User: The target is bacterial tRNA(Ile)-lysidine synthase: MQFGRFRVAARLARCQGPASVAEPALARDRLPATLTVRSWRPGDRIRPLGLGGTKTLQDVFTDAKVPRALRAELPVVEAAGEIAWVAGVCVSERFAARPREPAVVLSARLARGDGDSAEG
The starting binder is a nanobody: QVQLQESGGGLVQPGGSLRLSCAASGDIFPDESVGWYRQSPGKQRELVATIAKNGIIIHVYSVKGRFTISRENAKNAWYLQMNSLKPEDTGVYYCHADWGLNKESWGQGTQVTVSS

Computed backbone of the complex, before any changes:
């Protein structure tokens, strides 16, 4: 599915490896049936996996050196009113699957139209 | 080649409802997801909602609580129930299917206009 310039996808899998911000595995049993995708807002917060606390998305973007022009375009995935994933940047500890758990794996890739097929 | 056909668009007053339908021509069900996009005048095409074959729904925040996507596998069809429509929902609505392997299909679009 396309959100802005990104192609966002979800698939079922079993969590197999270390957490990835590019293709996070989120525990299926902790997710609602419906996920919401949006752009970030001032005041947004996430509990980053491995941090042991909460950060604002402003701080997350600054610490990850996300270019300002890209920040508004990044997909932010919400689950039950909480931010679960900032595409390519941060995954929430509250939803991250443990090894061997059934999971929903999310991905987001730049949707360059048919540019990939044109460049072969 | 699978073709997608939308229906159910039209003119409605604010607060009204519409139900969009999409039918795929062929017996092949999409491998990843099906959904709806819209394009408002002067804006880029944006996601409205998708439903994956695993049943996970993703929608944009602006339609949360108002729009419901569903799919009917036996008919190779999917639907968008749009309630509490606002003028900001005006645009051309496209159904979309993701077949995997960077292959996708789009409908030609159906106009939805929300105006008094």
């Amino acid at each position: 599915m396309q959100f802005g310039r990104f192609r966002v996808a979800a698939r079922l899998a079993r969590c197999q490896g270390p957490a990835s911000v590019a293709e996070p595995a989120l525990a299926r049993d902790r997710l609602p049936a419906t996920l919401t995708v949006r752009s970030w807002r001032p005041g947004d917060r996430i509990r980053p996996l491995g941090l042991g606390g909460t950060k604002t998305l402003q701080d997350v973007f600054t610490d990850a050196k996300v270019p300002r022009a890209l920040r508004a375009e990044l997909p932010v995935v919400e689950a039950a009113g909480e931010i679960a994933w900032v595409a390519g940047v941060c995954v929430s500890e509250r939803f991250a699957a443990r090894p061997r758990e059934p999971a929903v794996v999310l991905s987001a890739r730049l949707a360059r139209g048919d540019g990939d097929s044109a460049e072969g | 080649q699978v073709q997608l056909q939308e229906s159910g668009g039209g003119l409605v007053q604010p607060g009204g409802s519409l139900r969009l339908s999409c039918a795929a021509s062929g017996d092949i069900f999409p491998d990843e997801s099906v959904g709806w996009y819209r394009q408002s005048p002067g804006k880029q095409r944006e996601l409205v909602a998708t439903i994956a074959k695993n049943g996970i729904i993703i929608h944009v925040y602006s339609v949360k609580g108002r729009f419901t996507i569903s799919r009917e596998n036996a008919k190779n069809a999917w639907y968008l129930q749009m309630n509490s429509l606002k003028p900001e929902d005006t645009g051309v609505y496209y159904c979309h299917a993701d077949w995997g392997l960077n292959k996708e299909s789009w409908g030609q679009g159906t106009q939805v206009t929300v105006s008094s």
How does it sit?

Reply: The structures here are modelled, so every effect on binding is a prediction too. Numbering is sequential along each chain, not by an antibody scheme.

Binder residues I57, H59 and Y61 form backbone hydrogen bonds along target A33, L35 and V37, much like paired strands. Binder Y37, L47, T50 and I58 gather around target M1, while N54 rests on target L12 and I56 on target L35 and V104. Salt bridges join binder K64 to target E78 and binder D98 to target R7. Each mutant is compared with the incumbent, the best design so far, and substitutions always refer to the binder.

User: What does D98Y do to that design? The CDR3 aspartate pairs with target R7.

Reply: Predicted binding is reduced, and the mutant has no reliable pose. Tyrosine lacks the negative charge that probably suits the arginine.

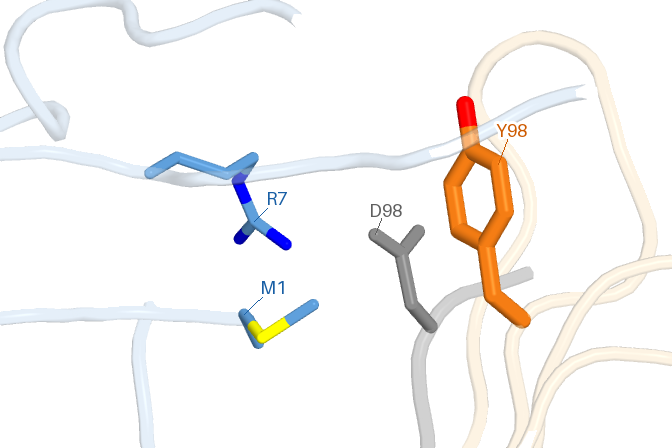
D98Y beside target M1 and R7, with the old side chain gray, the new one orange and target residues blue. These views use one predicted model apiece and draw its polar contacts as dashes; the text follows the consensus of the predictions, so the two can differ.

User: And I58R/H59P in CDR2? I58 touches target M1, L35 and V37, while H59 lies against T34 and T36 and hydrogen-bonds to L35, T36 and V37.

Reply: It scores below the incumbent, with its placement uncertain. Either could be responsible: arginine brings charge to a nonpolar patch, and proline lacks the backbone NH used in strand pairing.

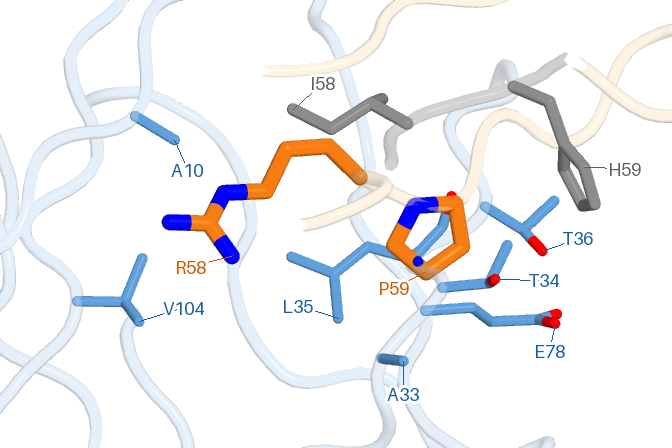
I58R/H59P laid onto the earlier pose, with target A10, A33 to T36, E78 and V104.

User: G55R/D98T? G55 grazes target A33, and D98 has its bridge to R7.

Reply: Predicted affinity is lower, and no pose is convincing. Losing the acid may matter again, though the added arginine could also contribute.

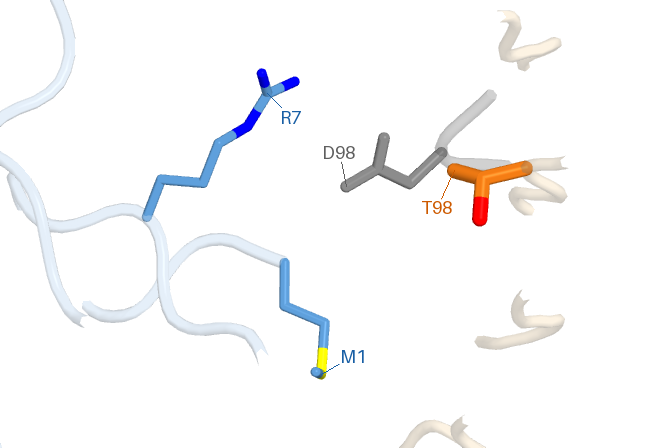
D98T near target M1 and R7.

User: What about N54G/N102E? N54 rests on target L12, and N102 in CDR3 brushes R7.

Reply: This is a predicted gain, and it becomes the incumbent. The G54 backbone hydrogen-bonds to target R28, while E102 has no lasting contact. Glycine may let the loop settle more easily, but neither substitution is tested alone.

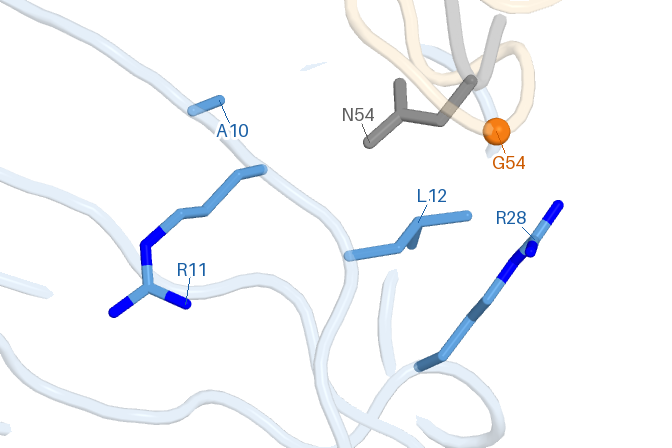
N54G with target A10, R11, L12 and R28.

User: G54D/I58G? G54 has that bond to target R28, and I58 now touches M1 and L35.

Reply: The modelled interaction gets much weaker, with no dependable pose. The pair removes both a flexible glycine and a hydrophobic contact, and either might be costly.

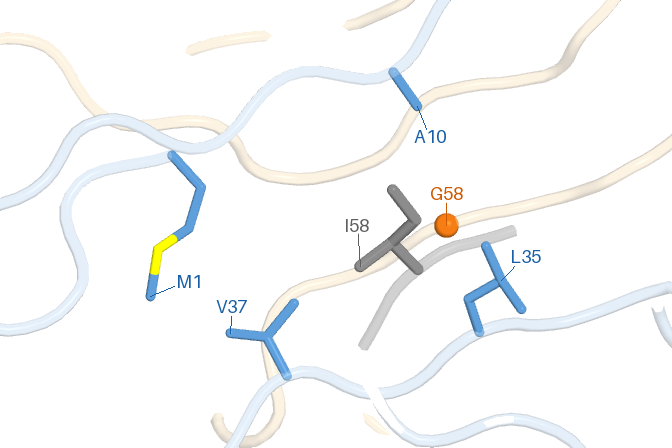
I58G, from the double mutant, with target M1, A10, L35 and V37.

User: And I58G alone, at the same contact with target M1 and L35?

Reply: That is enough for a large predicted loss, again without a clear pose. Isoleucine likely fills a nonpolar space that glycine leaves empty, and it also favors strand geometry.

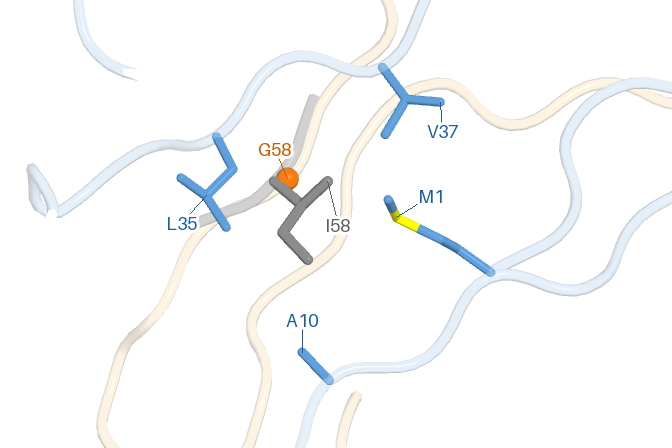
I58G alone, with target M1, A10, L35 and V37.

User: How does K53W/G54R fare? K53 in CDR2 just reaches target A10 and L12, and G54 bonds to R28.

Reply: It scores far below the incumbent and cannot be placed with confidence. Two bulky residues may crowd the loop, and the new arginine could repel target R28.

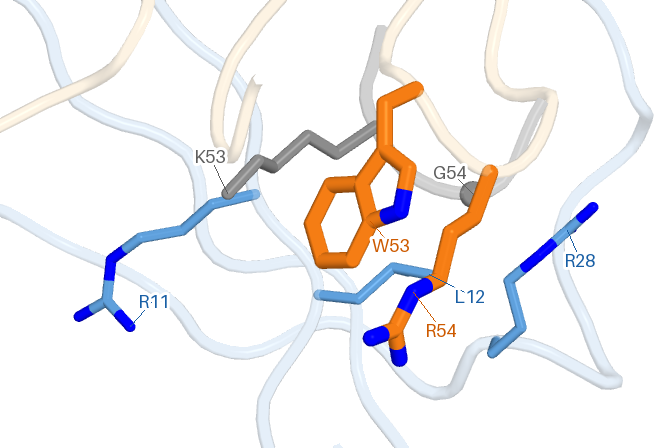
K53W/G54R near target R11, L12 and R28.

User: K53T/I57Y? K53 has those light contacts, while I57 lies on target T34 and pairs its backbone with A33 and L35.

Reply: Predicted binding is reduced, and the pose is unresolved. Tyrosine may suit the strand edge less well than isoleucine, but K53T is not excluded.

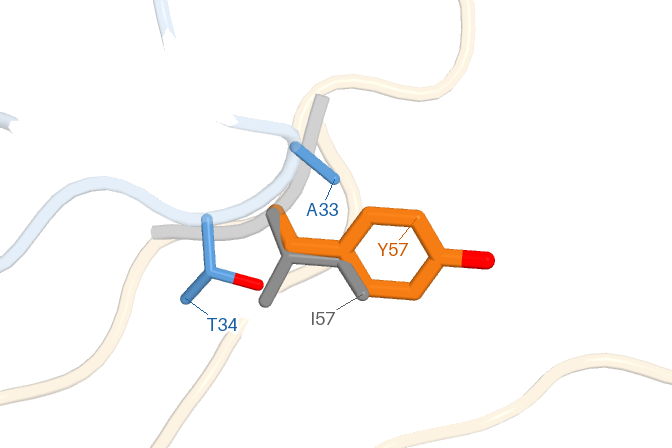
I57Y beside target A33 and T34.

User: I58H/E102R? I58 sits against target M1 and L35, and E102 holds nothing steadily.

Reply: Predicted affinity is much lower, with no trustworthy pose. Polar histidine is plausibly a poor match for that greasy patch, although the charge reversal may add to the loss.

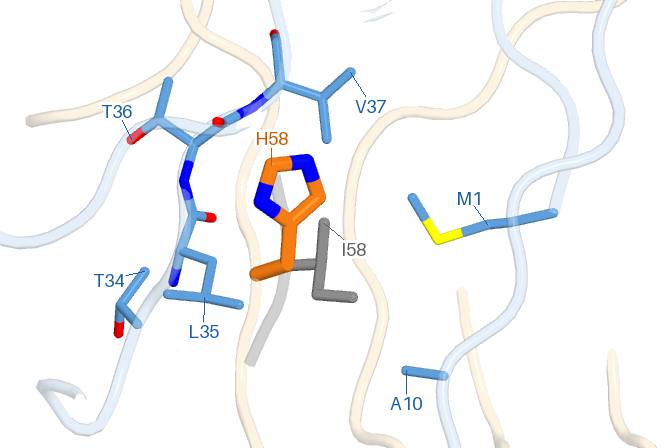
I58H laid onto the earlier pose, with target M1, A10 and T34 to V37.

User: What about G55W/I57N? G55 skims target A33, and I57 pairs with A33 and L35 while touching T34.

Reply: The result is a large predicted loss and an uncertain pose. Tryptophan may strain the loop, and asparagine is a poorer strand former than isoleucine.

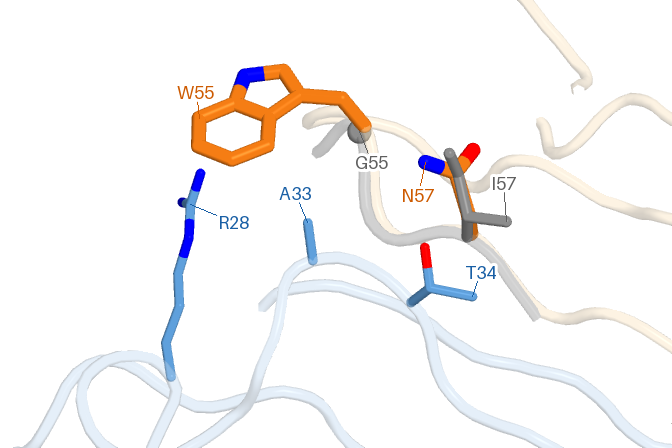
G55W/I57N near target R28, A33 and T34.

User: D31I/D98E? In this incumbent, neither D31 in CDR1 nor D98 keeps a steady target contact.

Reply: Predicted binding is greatly improved, and both are carried forward. E98 forms a salt bridge with target R7 and a hydrogen bond to the M1 backbone, whereas I31 makes no stable contact. Glutamate's extra reach is a likely reason, though it is not isolated.

CDR2 contacts shift too. I56 trades target L35 for A10, R11 and L12, and the hydrogen bonds from G54 to target R28 and from I57 to target A33 disappear.

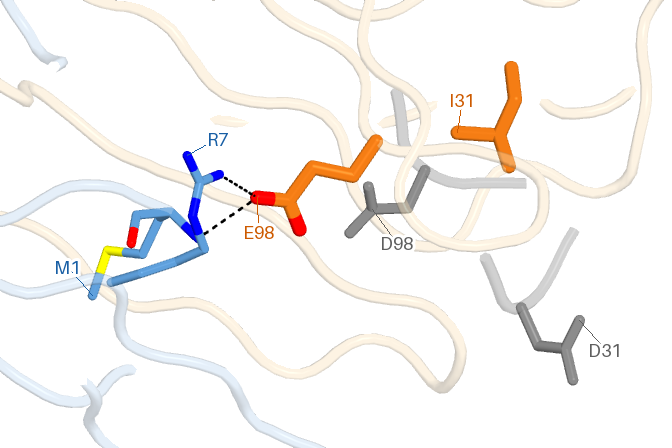
D31I/D98E, with target M1 and R7.

User: A52S/K103R? A52 in CDR2 grazes target A10, and K103 in CDR3 has no regular partner.

Reply: Predicted binding is essentially unchanged, so the incumbent stays. S52 still only grazes target A10 and R103 gains no partner, as might be expected of such mild changes.

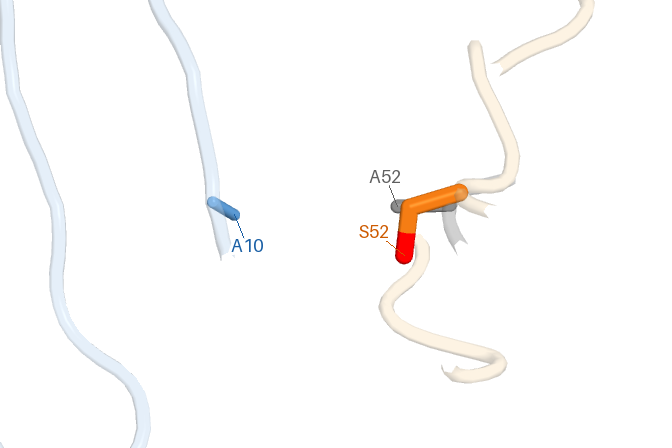
A52S beside target A10.

User: And G54L? The glycine now lies lightly against target L12 and R28.

Reply: It scores far below the incumbent, without a credible pose. This single substitution suggests that the position has little room, or needs a backbone shape that glycine adopts easily.

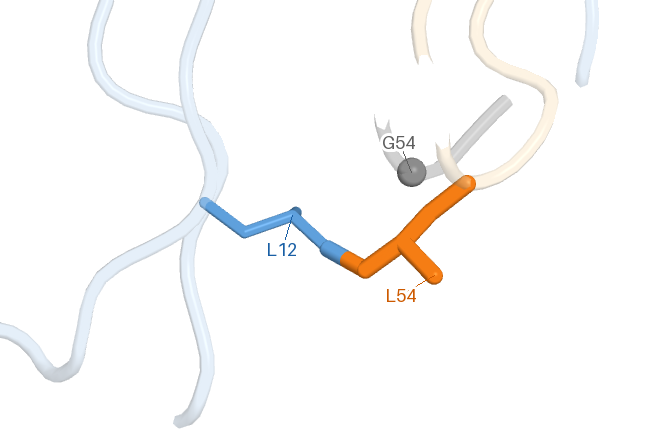
G54L beside target L12.

User: I56Y/E98Q? I56 nestles among target A10, R11, L12 and V104, and E98 holds R7 and the M1 backbone.

Reply: The modelled interaction is much weaker and the pose doubtful. Tyrosine may overfill the space, while glutamine keeps glutamate's length but loses its charge. Their effects cannot be separated.

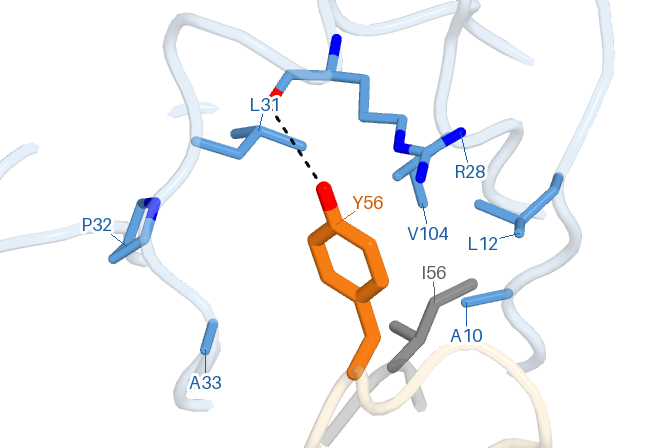
I56Y with target A10, L12, R28, L31, P32, A33 and V104.

User: What does S33E do? This CDR1 serine has no consistent target contact.

Reply: It brings a large predicted gain and becomes the incumbent. E33 lies against target M1 and hydrogen-bonds to its backbone, apparently spanning a gap that serine cannot. M1 begins the modelled chain, so a positively charged amino terminus might also attract the acid.

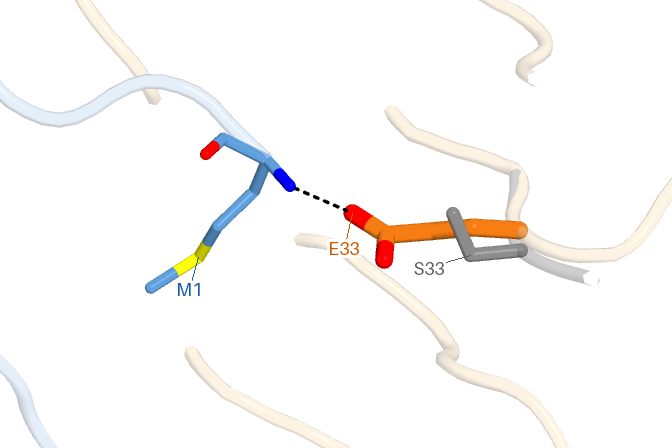
S33E beside target M1.

User: A52D/I58G? A52 brushes target A10, and I58 touches M1, L35 and V37.

Reply: Predicted affinity is far lower, and no pose stands out. I58G alone already gives a large predicted loss in an earlier incumbent, so this says little about A52D.

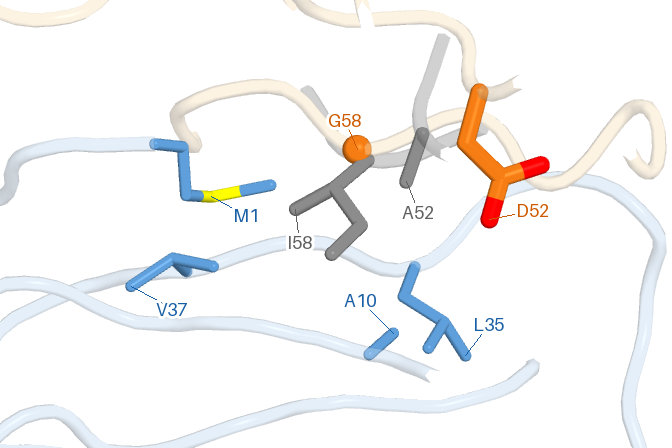
A52D/I58G with target M1, A10, L35 and V37.

User: F29S/A52F? F29 in CDR1 has no steady contact, and A52 only just meets target A10.

Reply: This one scores above the incumbent and replaces it. F52 presses against target M1, A9 and A10, while S29 has no lasting contact. E33 stops packing against target M1 but keeps its hydrogen bond. The ring probably fills space left open by alanine or serine, though F29S may contribute.

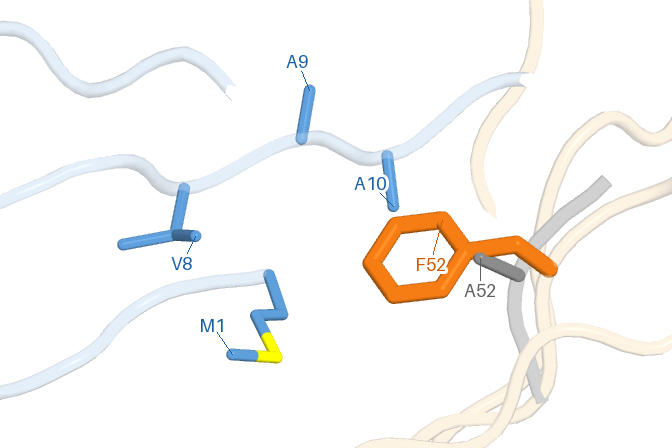
A52F with target M1, V8, A9 and A10.

User: P30S/E102D? Neither P30 in CDR1 nor E102 engages the target consistently.

Reply: Predicted affinity is about the same, and neither is kept. The new residues also lack steady contacts, which likely explains the indifference.

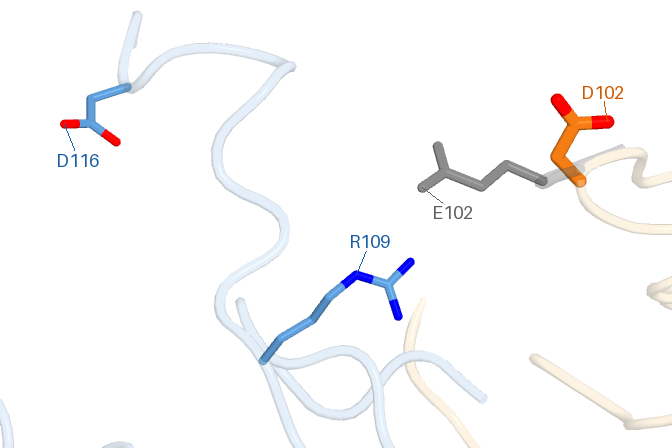
E102D with target R109 and D116.

User: I57F/S105G? I57 rests on target T34 and pairs with the L35 backbone, while S105 in CDR3 has no stable partner.

Reply: The modelled interaction gets weaker, so the incumbent stands. F57 keeps both contacts and G105 makes none that last, so the contacts do not explain the loss.

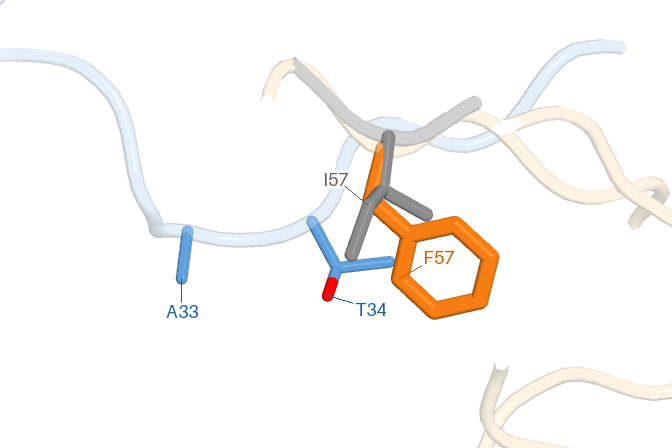
I57F beside target A33 and T34.

User: Which design is best overall?

Reply: The one carrying F29S/D31I/S33E/A52F/N54G/D98E/N102E. It scores far above the start, and its interface is predicted with confidence.
Its sequence is: QVQLQESGGGLVQPGGSLRLSCAASGDISPIEEVGWYRQSPGKQRELVATIFKGGIIIHVYSVKGRFTISRENAKNAWYLQMNSLKPEDTGVYYCHAEWGLEKESWGQGTQVTVSS

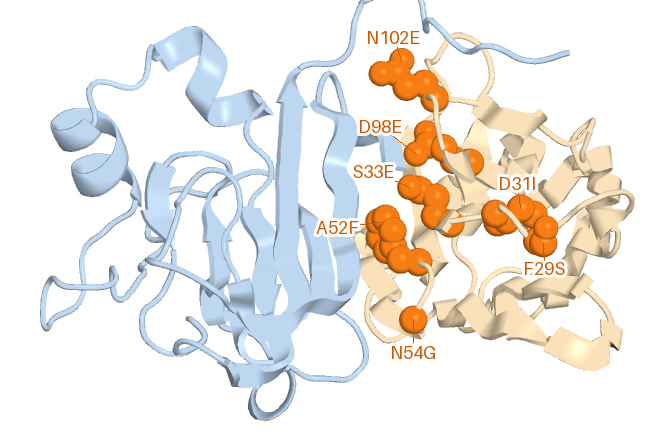
The whole final complex, with the target pale blue, the binder pale orange and side chains that differ from the start as orange spheres.

User: What does this target want from a binder?

Reply: The predictions favor a paired strand beside a hydrophobic cluster. Binder I57, H59 and Y61 supply backbone bonds to target L35 and V37. Binder L47, T50, F52 and I58 enclose target M1, with Y37 on target Q2, V60 on target F3 and I56 against target A10 to L12 and V104. The evidence is clearest for keeping a nonpolar side chain at 58, and suggests that 52 has room for an aromatic ring.

They also favor long acids, with E33 reaching the target's M1 backbone and E98 reaching its R7, while binder K64 pairs with target E78. Glycine is preferred at 54. Binder positions 29, 31 and 102 make no steady contact, so their value is uncertain.

The predictions argue against emptying position 58, adding bulk at 54 or removing the charge at 98. Mutants with bulky residues at 55 or 56, replacements for I57, polar residues at 58 or proline at 59 also fare poorly, but each carries a second substitution, so those warnings are less firm.